How can an antibody grip a surface that mixes greasy side chains from helices and strands with polar amides and charges? Nonpolar groups need close-fitting cover, while polar ones need partners to replace the water they lose. Here that surface belongs to a DUF1330 domain-containing protein from Gammaproteobacteria.

Target: MKALMIIQASITDLEKFKAYSAKAPSVVQQFGGKYVCIRTESEQLEGDNDSRKIVISEWPSMDAARKFWHSHEYQEIKKLRKDAATINVYLVEKN

Starting antibody Fv: VH: QVQLVQSGAEVKKPGSSVKVSCKASGYTSTGKGLHWVRQAPGQGLEWIGYIALGVGHVEYNQNFKDKATITADESTNTAYMELSSLRSEDTAFYFCARLSGPPDYWGQGTTVTVSS VL: DIQLTQSPSSLSASVGDRVTMSCKSSQSIYLFFFLLDALAWYQQKPGKAPKLLIYWADELQSGVPSRFSGSGSGTDFTLTISSLQPEDIATYYCHQNFNTLTFGGGTKLEIK

Predicted starting complex, target first:
């Protein structure tokens, strides 16, 4: 079963976040992930104002997504975004 | 230093198959994603597919899904690409490459020639 | 699928000239979350593997001469050589590395 990783993020320090941006896509690809929603802004249709960016990646399995998330490679680059964004990340199995 | 070393040139008859190898050395993080790219004589670069070694996932260019089979042996840090049902149009220079972000690493290329 | 169209297909210029070449994407390749365009430029000489020149549209790869530069965003990208040198004879490819890979058809650069 494929999996989806859903990211809601607000960038708070653009220069620090750029360091993360330069590295993150390649690590996602190395673990079999691909982005299915990242190229456009989201449109909020209901609810309290929420300007967070939404990114969705698709993974060949929950296990592949977990291997990516807990990998040494990703955990090292994740440090580059410390204090540069407020981020919620969800992992859910795609039916 | 990462190095990608490919197997040698192949001359094959139409209808047969060929398996090209690509051995990675250097550092282990570069062995997780290897791409295959071909270049027919006088033509541009054409992506075939890639393998995410750590999870065993393979993605193919749609045009190659019935032509190429990409596999790997993680114990030897070697990726393989097998081309089936060879035709003269498959005559090309075949590269393996790590293209996941700078720096890029390319193998030296393998010539596959398909002739009667 | 994302298609990349390069123009011109061939280009002839003199040593010292400023050279530009174009790459156009069928869809935006700007990664809104990452604030980067997923576009690279490669140089390839006959019989050799491609060599990375520019990544993220405008970032110069280490060891590449500063006469090379990239510009553009979204769908339209340009590679510029500020002062053409004899060793710059090559075919240049744009390439996107978002999810799947796509190469442009190439621009063959010759010296008059």
């Amino acid at each position: 079963m494929k999996a989806l990783m859903i990211i809601q993020a607000s960038i708070t320090d653009l220069e620090k976040f750029k360091a993360y941006s330069a590295k993150a896509p390649s690590v996602v690809q190395q673990f079999g992930g691909k982005y299915v929603c990242i190229r456009t802004e989201s449109e909020q249709l209901e609810g309290d104002n929420d300007s967070r960016k939404i990114v969705i990646s698709e993974w060949p399995s929950m296990d592949a997504a977990r291997k990516f998330w807990h990998s040494h490679e990703y955990q090292e680059i994740k440090k580059l975004r410390k204090d540069a964004a407020t981020i919620n990340v969800y992992l859910v199995e795609k039916n | 230093q990462v190095q990608l070393v490919q197997s040698g040139a192949e001359v094959k008859k139409p209808g047969s198959s060929v398996k090209v190898s690509c051995k990675a050395s250097g550092y282990t993080s570069t062995g997780k994603g290897l791409h295959w790219v071909r270049q027919a004589p006088g033509q541009g670069l054409e992506w075939i597919g890639y393998i995410a070694l750590g999870v065993g996932h393979v993605e193919y260019n749609q045009n190659f899904k019935d032509k190429a089979t990409i596999t790997a042996d993680e114990s030897t840090n070697t990726a393989y690409m097998e081309l089936s049902s060879l035709r003269s149009e498959d005559t090309a220079f075949y590269f393996c490459a790590r293209l996941s972000g700078p720096p890029d690493y390319w193998g030296q290329g393998t010539t596959v020639t398909v002739s009667s | 699928d994302i298609q990349l169209t390069q123009s011109p297909s061939s280009l002839s210029a003199s040593v010292g000239d400023r050279v530009t070449m174009s790459c156009k994407s069928s869809q935006s390749i700007y990664l809104f979350f990452f604030l980067l365009d997923a576009l690279a430029w490669y140089q390839q000489k006959p019989g050799k593997a491609p060599k990375l020149l520019i990544y993220w549209a405008d970032e110069l790869q280490s060891g590449v001469p500063s006469r090379f530069s990239g510009s553009g965003s979204g769908t339209d990208f340009t590679l510029t050589i500020s002062s053409l040198q004899p060793e710059d004879i090559a075919t240049y490819y744009c390439h996107q590395n978002f999810n799947t890979l796509t190469f442009g058809g190439g621009t063959k650069l010759e010296i008059k």

All structures and binding effects described here are computed, not measured. Numbering is sequential along each chain. Antibody residues are marked HC (heavy chain) or LC (light chain), and unmarked residues are the target's. Each round alters the reference, the best design so far, beginning with the starting Fv.

Q: What do HC H57V and LC F34L do?

A: The design is predicted to bind much more weakly, and cannot be placed reliably on the target. In the reference, HC His57 touches Pro60, while LC Phe34 in CDR-L1 lies among Tyr20, Ser21, Ala24, Pro25, Tyr35 and Ile38. Leucine may be too small for that broad patch, though either change could be responsible.

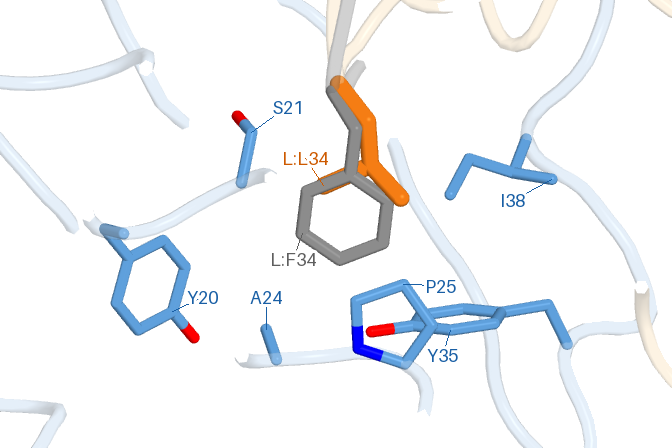
LC F34L near Tyr20, Pro25 and Tyr35, with the old side chain gray, the new one orange and target residues blue. The close-ups each come from a single predicted structure, whose polar contacts are dashed; only those that persist from model to model count as bonds in the text.

Q: What about HC S29K with LC F33L?

A: This pair is inferior by the score. LC Phe33 reaches Ile7, Ala9, Phe17, Ile38, Lys53 and Val55, whereas leucine keeps only Val55. HC position 29 makes no lasting contact either way, so an underfilled hydrophobic pocket is the likelier cause.

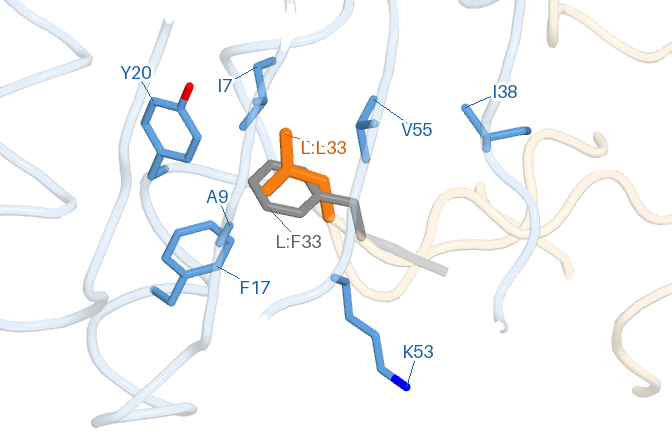
LC F33L near Ile7, Phe17 and Val55.

Q: How do HC R98A, LC I29L and LC N97R fare?

A: They are predicted to be tolerated, with no gain. The original residues only graze Gln30, Arg39 and Gln29, respectively, and their replacements add nothing. Losses elsewhere, including LC Gln27's hydrogen bond to Arg39, have little apparent cost.

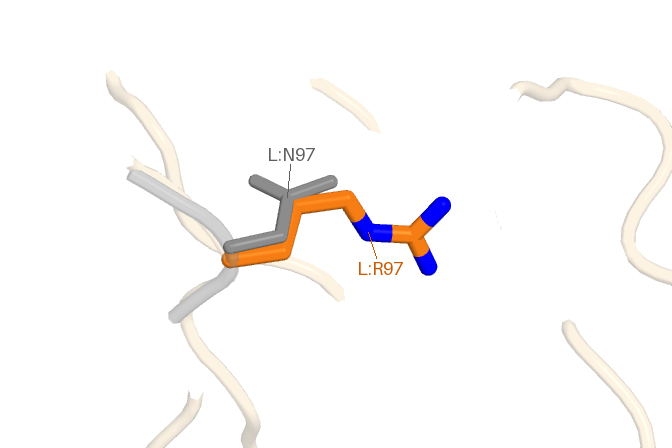
LC N97R, with no target residue close enough to be drawn.

Q: What follows from HC T30R, HC H57Y and LC F32D?

A: The design is predicted to bind more tightly and becomes the reference. LC Asp32 gives up the phenylalanine's wider packing and backbone hydrogen bond to Ile38, but forms a salt bridge with Arg39. That charge pairing may help, though it is not tested alone. HC Tyr57 keeps the Pro60 contact, and HC Arg30 finds no steady partner.

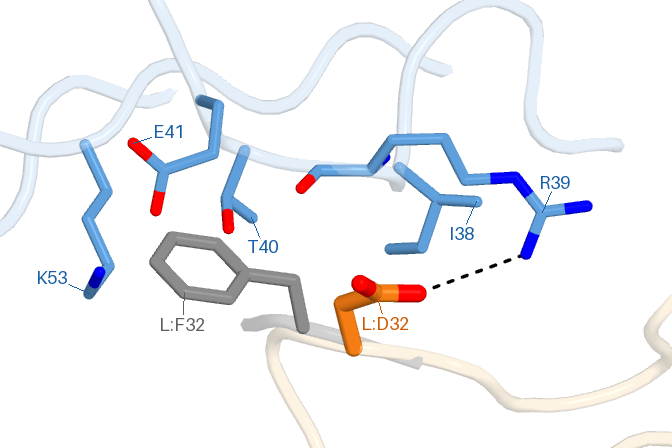
LC F32D near Ile38, Arg39 and Thr40.

Q: What happens with HC G31R, HC Y50W and LC F33L?

A: A much weaker binder is expected. HC Arg31 meets Phe31, and HC Trp50 covers Gln29, Gln30 and Gly32. LC Leu33 stays in the pocket but leaves Ile38 and Thr40, while LC Asn99 loses its hydrogen bond to Tyr35. The contacts do not clearly explain so large a drop.

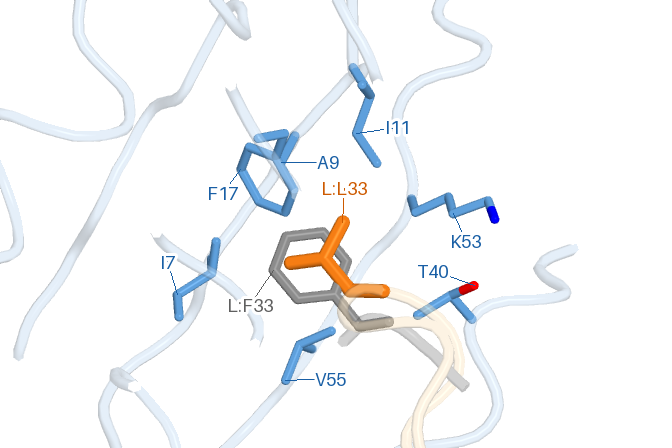
LC F33L near Ala9, Ile11 and Phe17.

Q: What comes of HC G33L and LC Y30R?

A: Predicted binding is better, and both changes enter the reference. Where glycine only brushed Gln30, HC Leu33 in CDR-H1 makes a backbone hydrogen bond to it and rests against Phe31 and Gly32, plausibly improving the fit at this helix end. LC Arg30 preserves the tyrosine's backbone bond to Arg39.

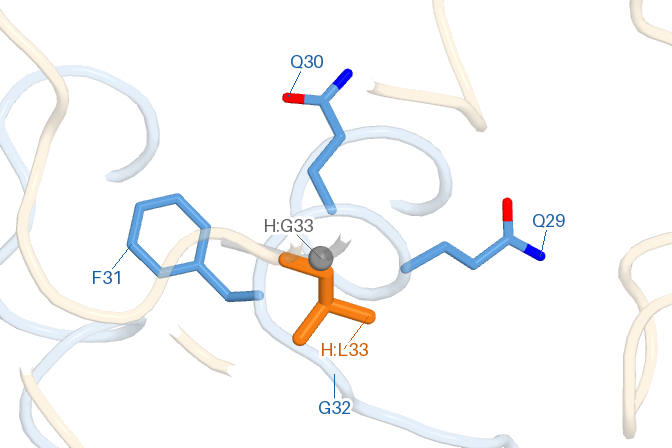
HC G33L near Gln30, Phe31 and Gly32.

Q: What about HC G101L, LC D32M and LC F33W?

A: Together they are predicted to be very damaging. LC Trp33 loses packing against Ala9, Ile11 and Ile38, suggesting that the larger ring fits poorly. LC Met32 still touches Arg39 but has no charge to complement it. HC Leu101 replaces a backbone hydrogen bond to Ser26 with simple contact.

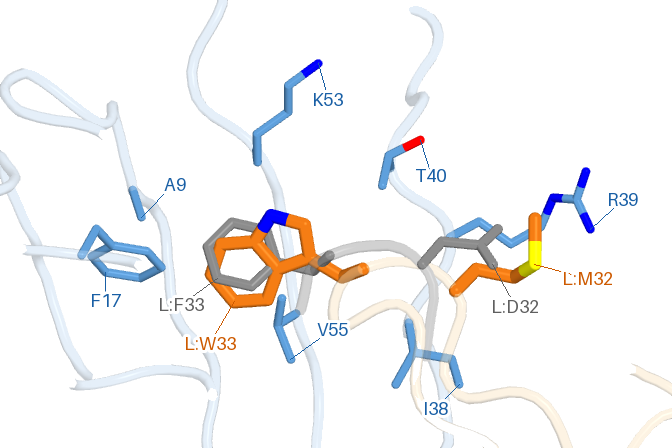
LC F33W and LC D32M near Phe17, Arg39 and Val55.

Q: How do HC Y57D, HC E59I and LC L36D compare?

A: They are predicted to bind worse. In CDR-H2, HC Ile59 cannot keep the glutamate's salt bridge to Lys34, a plausible cost. HC Asp57 swaps a hydrogen bond to Lys2 for one to Ser61, and LC position 36 remains marginal.

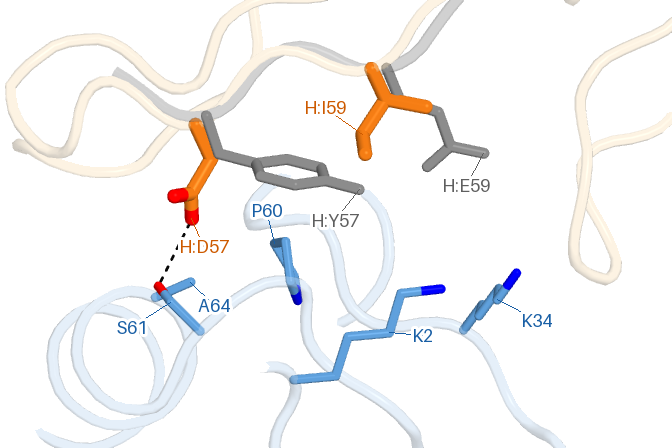
HC Y57D and HC E59I near Lys2, Lys34 and Ser61.

Q: What do HC Y57F, LC S28W and LC D32W bring?

A: Weaker binding is predicted. Without a hydroxyl, HC Phe57 loses the bond to Lys2. LC Trp28 finds no partner, and LC Trp32 touches Arg39 as aspartate did, but without its charge. The added bulk appears to buy nothing.

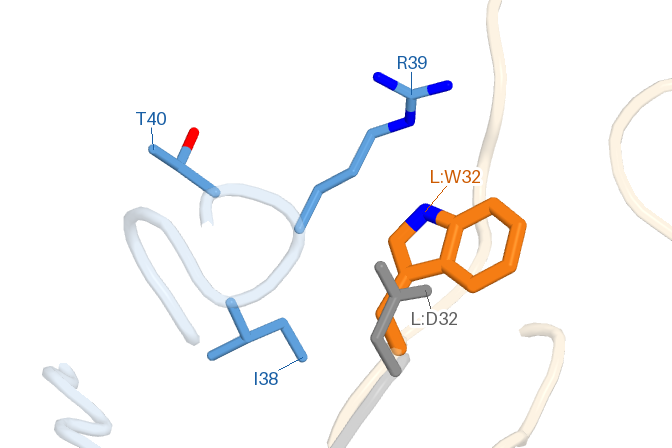
LC D32W near Ile38, Arg39 and Thr40.

Q: And HC L33A, HC E59D and LC S28T?

A: Predicted binding is about the same. HC Asp59 retains the Lys34 salt bridge, and LC Thr28 stays peripheral. HC Ala33 loses the leucine's contacts, but the antibody shifts and HC Val55 reaches Phe31, perhaps compensating.

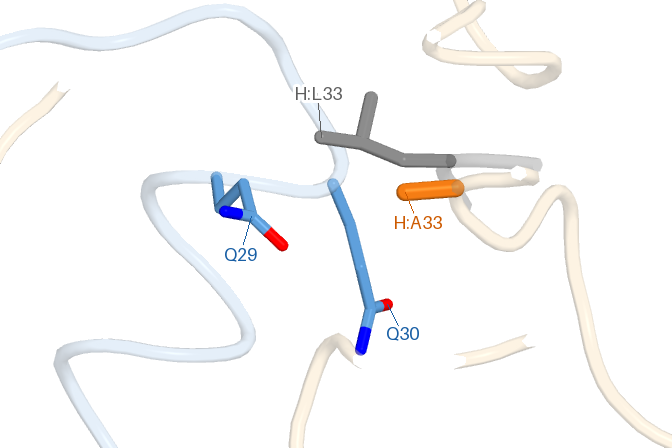
HC L33A near Gln29 and Gln30, with the old binder laid onto the new pose.

Q: What results from HC G31A, HC K32A and HC Y57L?

A: The design is far inferior by the score. HC Ala32 forfeits the lysine's salt bridge to Glu73, hydrogen bond to Gln30 and packing on Phe31. HC Leu57 cannot bond to Lys2. These losses probably outweigh HC Ala31's closer contact with Phe31 and Lys67.

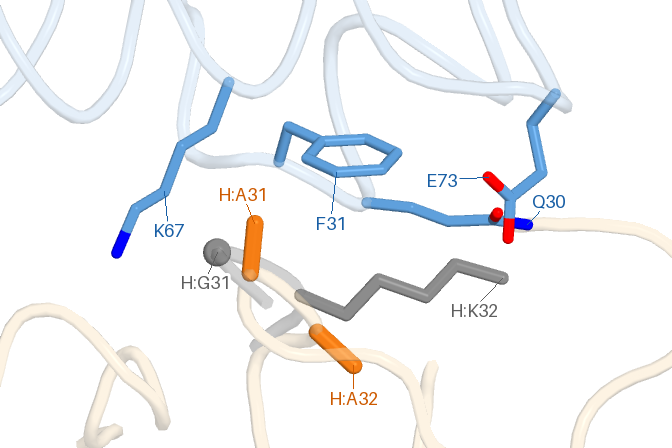
HC K32A and HC G31A near Gln30, Phe31 and Glu73.

Q: How do HC S100A, LC L36R and LC N97S fare?

A: They are predicted to be damaging. HC Ala100 in CDR-H3 loses a backbone bond to Gln30, and LC Ser97 in CDR-L3 loses the asparagine's side-chain bond to Gln29. LC Arg36 gains contact with Ala22, seemingly too little to offset leaving these amides less well paired.

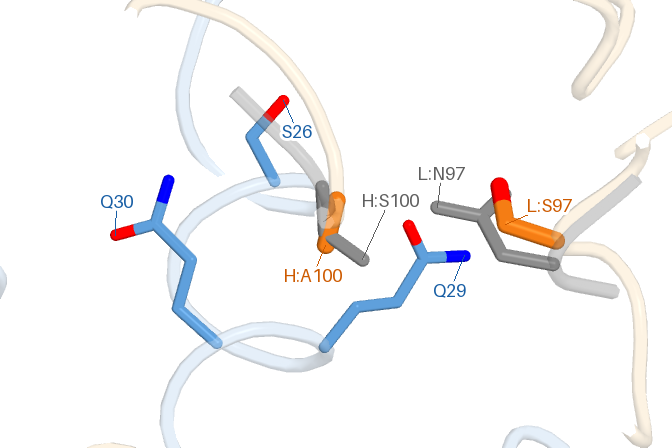
HC S100A and LC N97S near Ser26, Gln29 and Gln30.

Q: What about HC G54L with HC S100D?

A: The prediction hardly moves. HC Leu54 gains contact with Phe31, and HC Asp100 hydrogen-bonds to Ser26 and Gln30. Meanwhile HC Ser29 lets go of Phe31 and Glu73, so gains and losses may cancel.

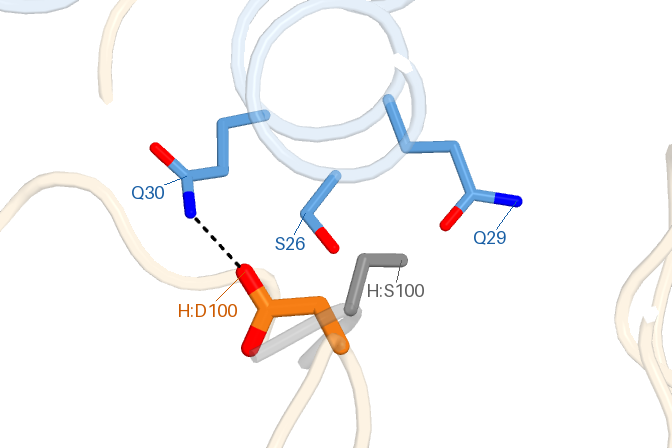
HC S100D near Ser26, Gln29 and Gln30.

Q: What do HC K32M, LC D32E and LC F33L do?

A: This combination is expected to be a weaker binder. HC Met32 still touches Phe31 and Glu73 but lacks the lysine's salt bridge and hydrogen bond. LC Leu33 again holds only Val55. Either loss could outweigh LC Glu32's added contact with Ile38.

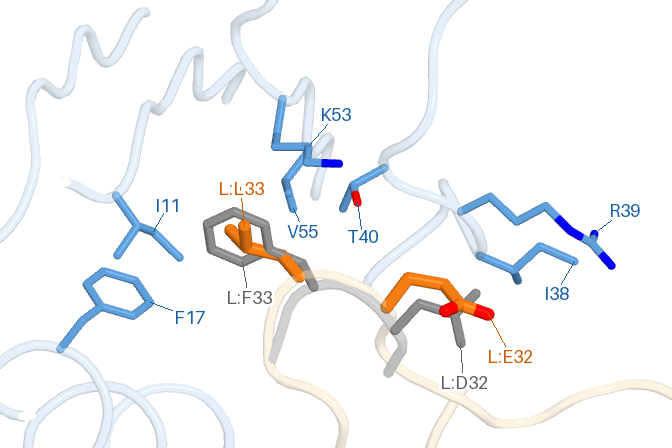
LC F33L and LC D32E near Phe17, Arg39 and Val55.

Q: What follows from HC L53P, HC S100D and LC L39F?

A: The result is superior by the score and becomes the reference. The antibody shifts: HC Asp100 hydrogen-bonds to Ser26 in place of the serine's contacts with Gln29 and Gln30, and HC Arg30 forms a salt bridge with Glu73. HC Pro53 and LC Phe39 make no steady contact but may reshape their loops. HC S100D brought no gain alongside HC G54L, so it cannot take sole credit.

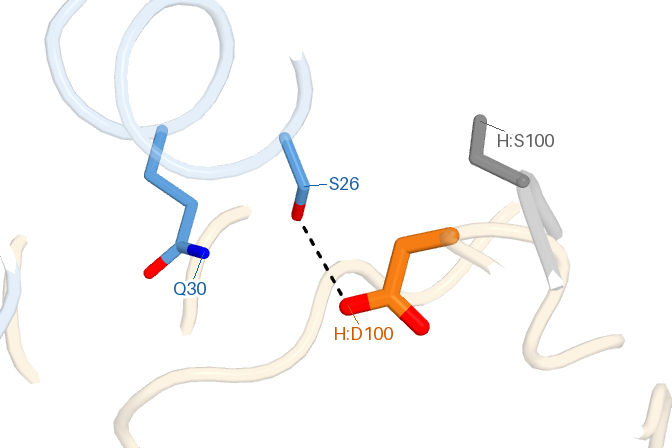
HC S100D near Ser26 and Gln30, with the old binder laid onto the new pose.

Q: How do HC Y57H and LC F34P compare?

A: They are predicted to bind more weakly. LC Pro34 abandons Tyr20, Ala24, Pro25, Tyr35 and Ile38 for Leu14 and Phe17. Having no backbone NH, it also loses the hydrogen bond to Ser21. HC His57 trades Phe31 for Gln30, seemingly a smaller disturbance.

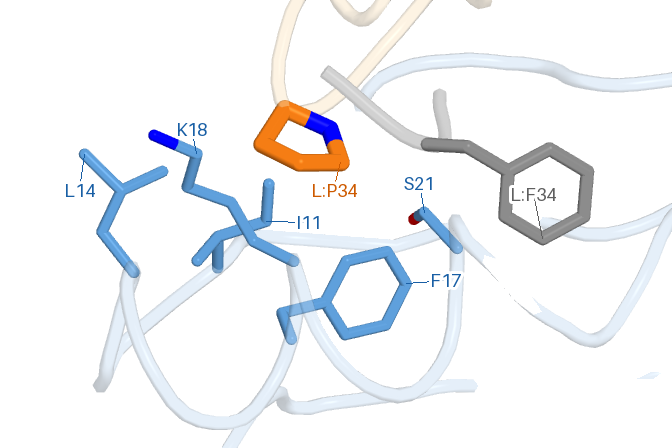
LC F34P near Leu14, Phe17 and Ser21, with the old binder laid onto the new pose.

Q: What comes of HC G31L, HC D100E and LC F98L?

A: Worse binding is predicted. HC Leu31 loses the glycine's backbone bond to Gln30, the longer HC Glu100 no longer bonds to Ser26, and LC Leu98 keeps Ile38 but leaves Tyr35. Any of these could contribute.

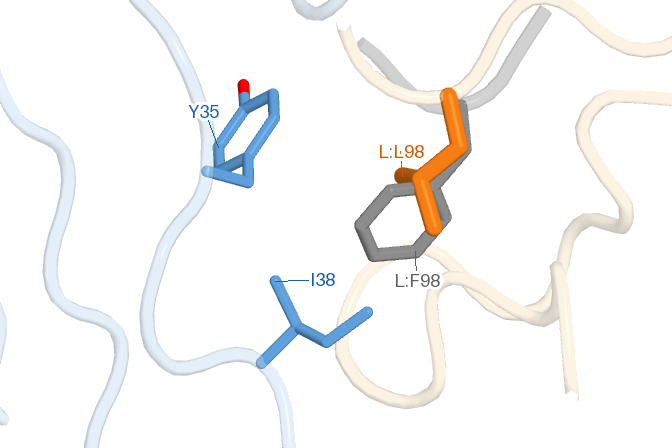
LC F98L near Tyr35 and Ile38.

Q: What about HC Y57H, LC F34Y and LC L35D?

A: These are predicted to be tolerated, leaving the reference unchanged. LC Tyr34 preserves the phenylalanine's packing and hydrogen-bonds to Tyr35 instead of Ser21. LC Asp35 releases Ile11, while HC His57 stays against Phe31 and Gly32. This suggests that proline caused the earlier decline with HC Y57H.

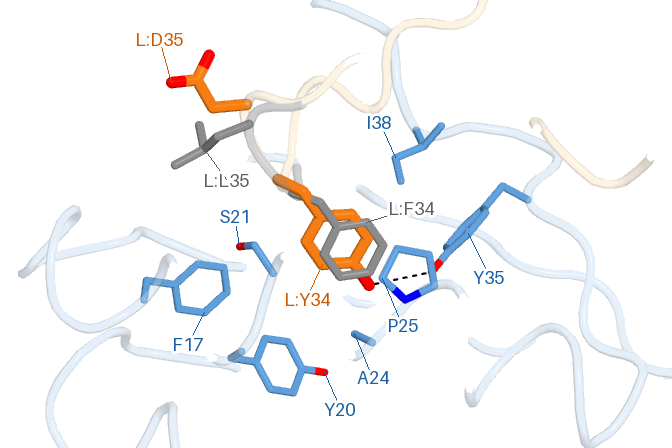
LC F34Y and LC L35D near Tyr20, Pro25 and Tyr35.

The best design overall is expected to be a much stronger binder than the start. It carries HC T30R, G33L, L53P, H57Y and S100D, with LC Y30R, F32D and L39F.

Final antibody Fv: VH: QVQLVQSGAEVKKPGSSVKVSCKASGYTSRGKLLHWVRQAPGQGLEWIGYIAPGVGYVEYNQNFKDKATITADESTNTAYMELSSLRSEDTAFYFCARLDGPPDYWGQGTTVTVSS VL: DIQLTQSPSSLSASVGDRVTMSCKSSQSIRLDFFLLDAFAWYQQKPGKAPKLLIYWADELQSGVPSRFSGSGSGTDFTLTISSLQPEDIATYYCHQNFNTLTFGGGTKLEIK

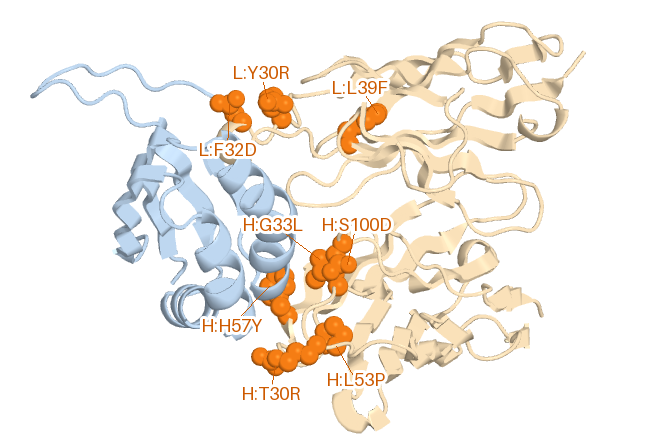
The whole final complex, with the target pale blue, the binder pale orange and side chains that differ from the start as orange spheres.

For this target, the predictions favor an aromatic core: phenylalanine at LC 33 in the pocket lined by Ala9, Phe17, Ile38 and Val55, phenylalanine or tyrosine at LC 34 between the helix and Tyr35, and probably phenylalanine at LC 98. Around it, they favor acids at HC 59 for Lys34 and LC 32 beside Arg39, and basic residues at HC 30 and 32 near Glu73. Short polar side chains at HC 100 and LC 97 appear to suit Ser26 and Gln29, and tyrosine or histidine at HC 57 covers Phe31 and Gly32.

Because changes come in groups, these preferences are inferences. The predictions argue against leucine or tryptophan at LC 33, leucine or proline at LC 34, replacing HC Gly31, and removing the charges that face Lys34, Arg39 and Glu73.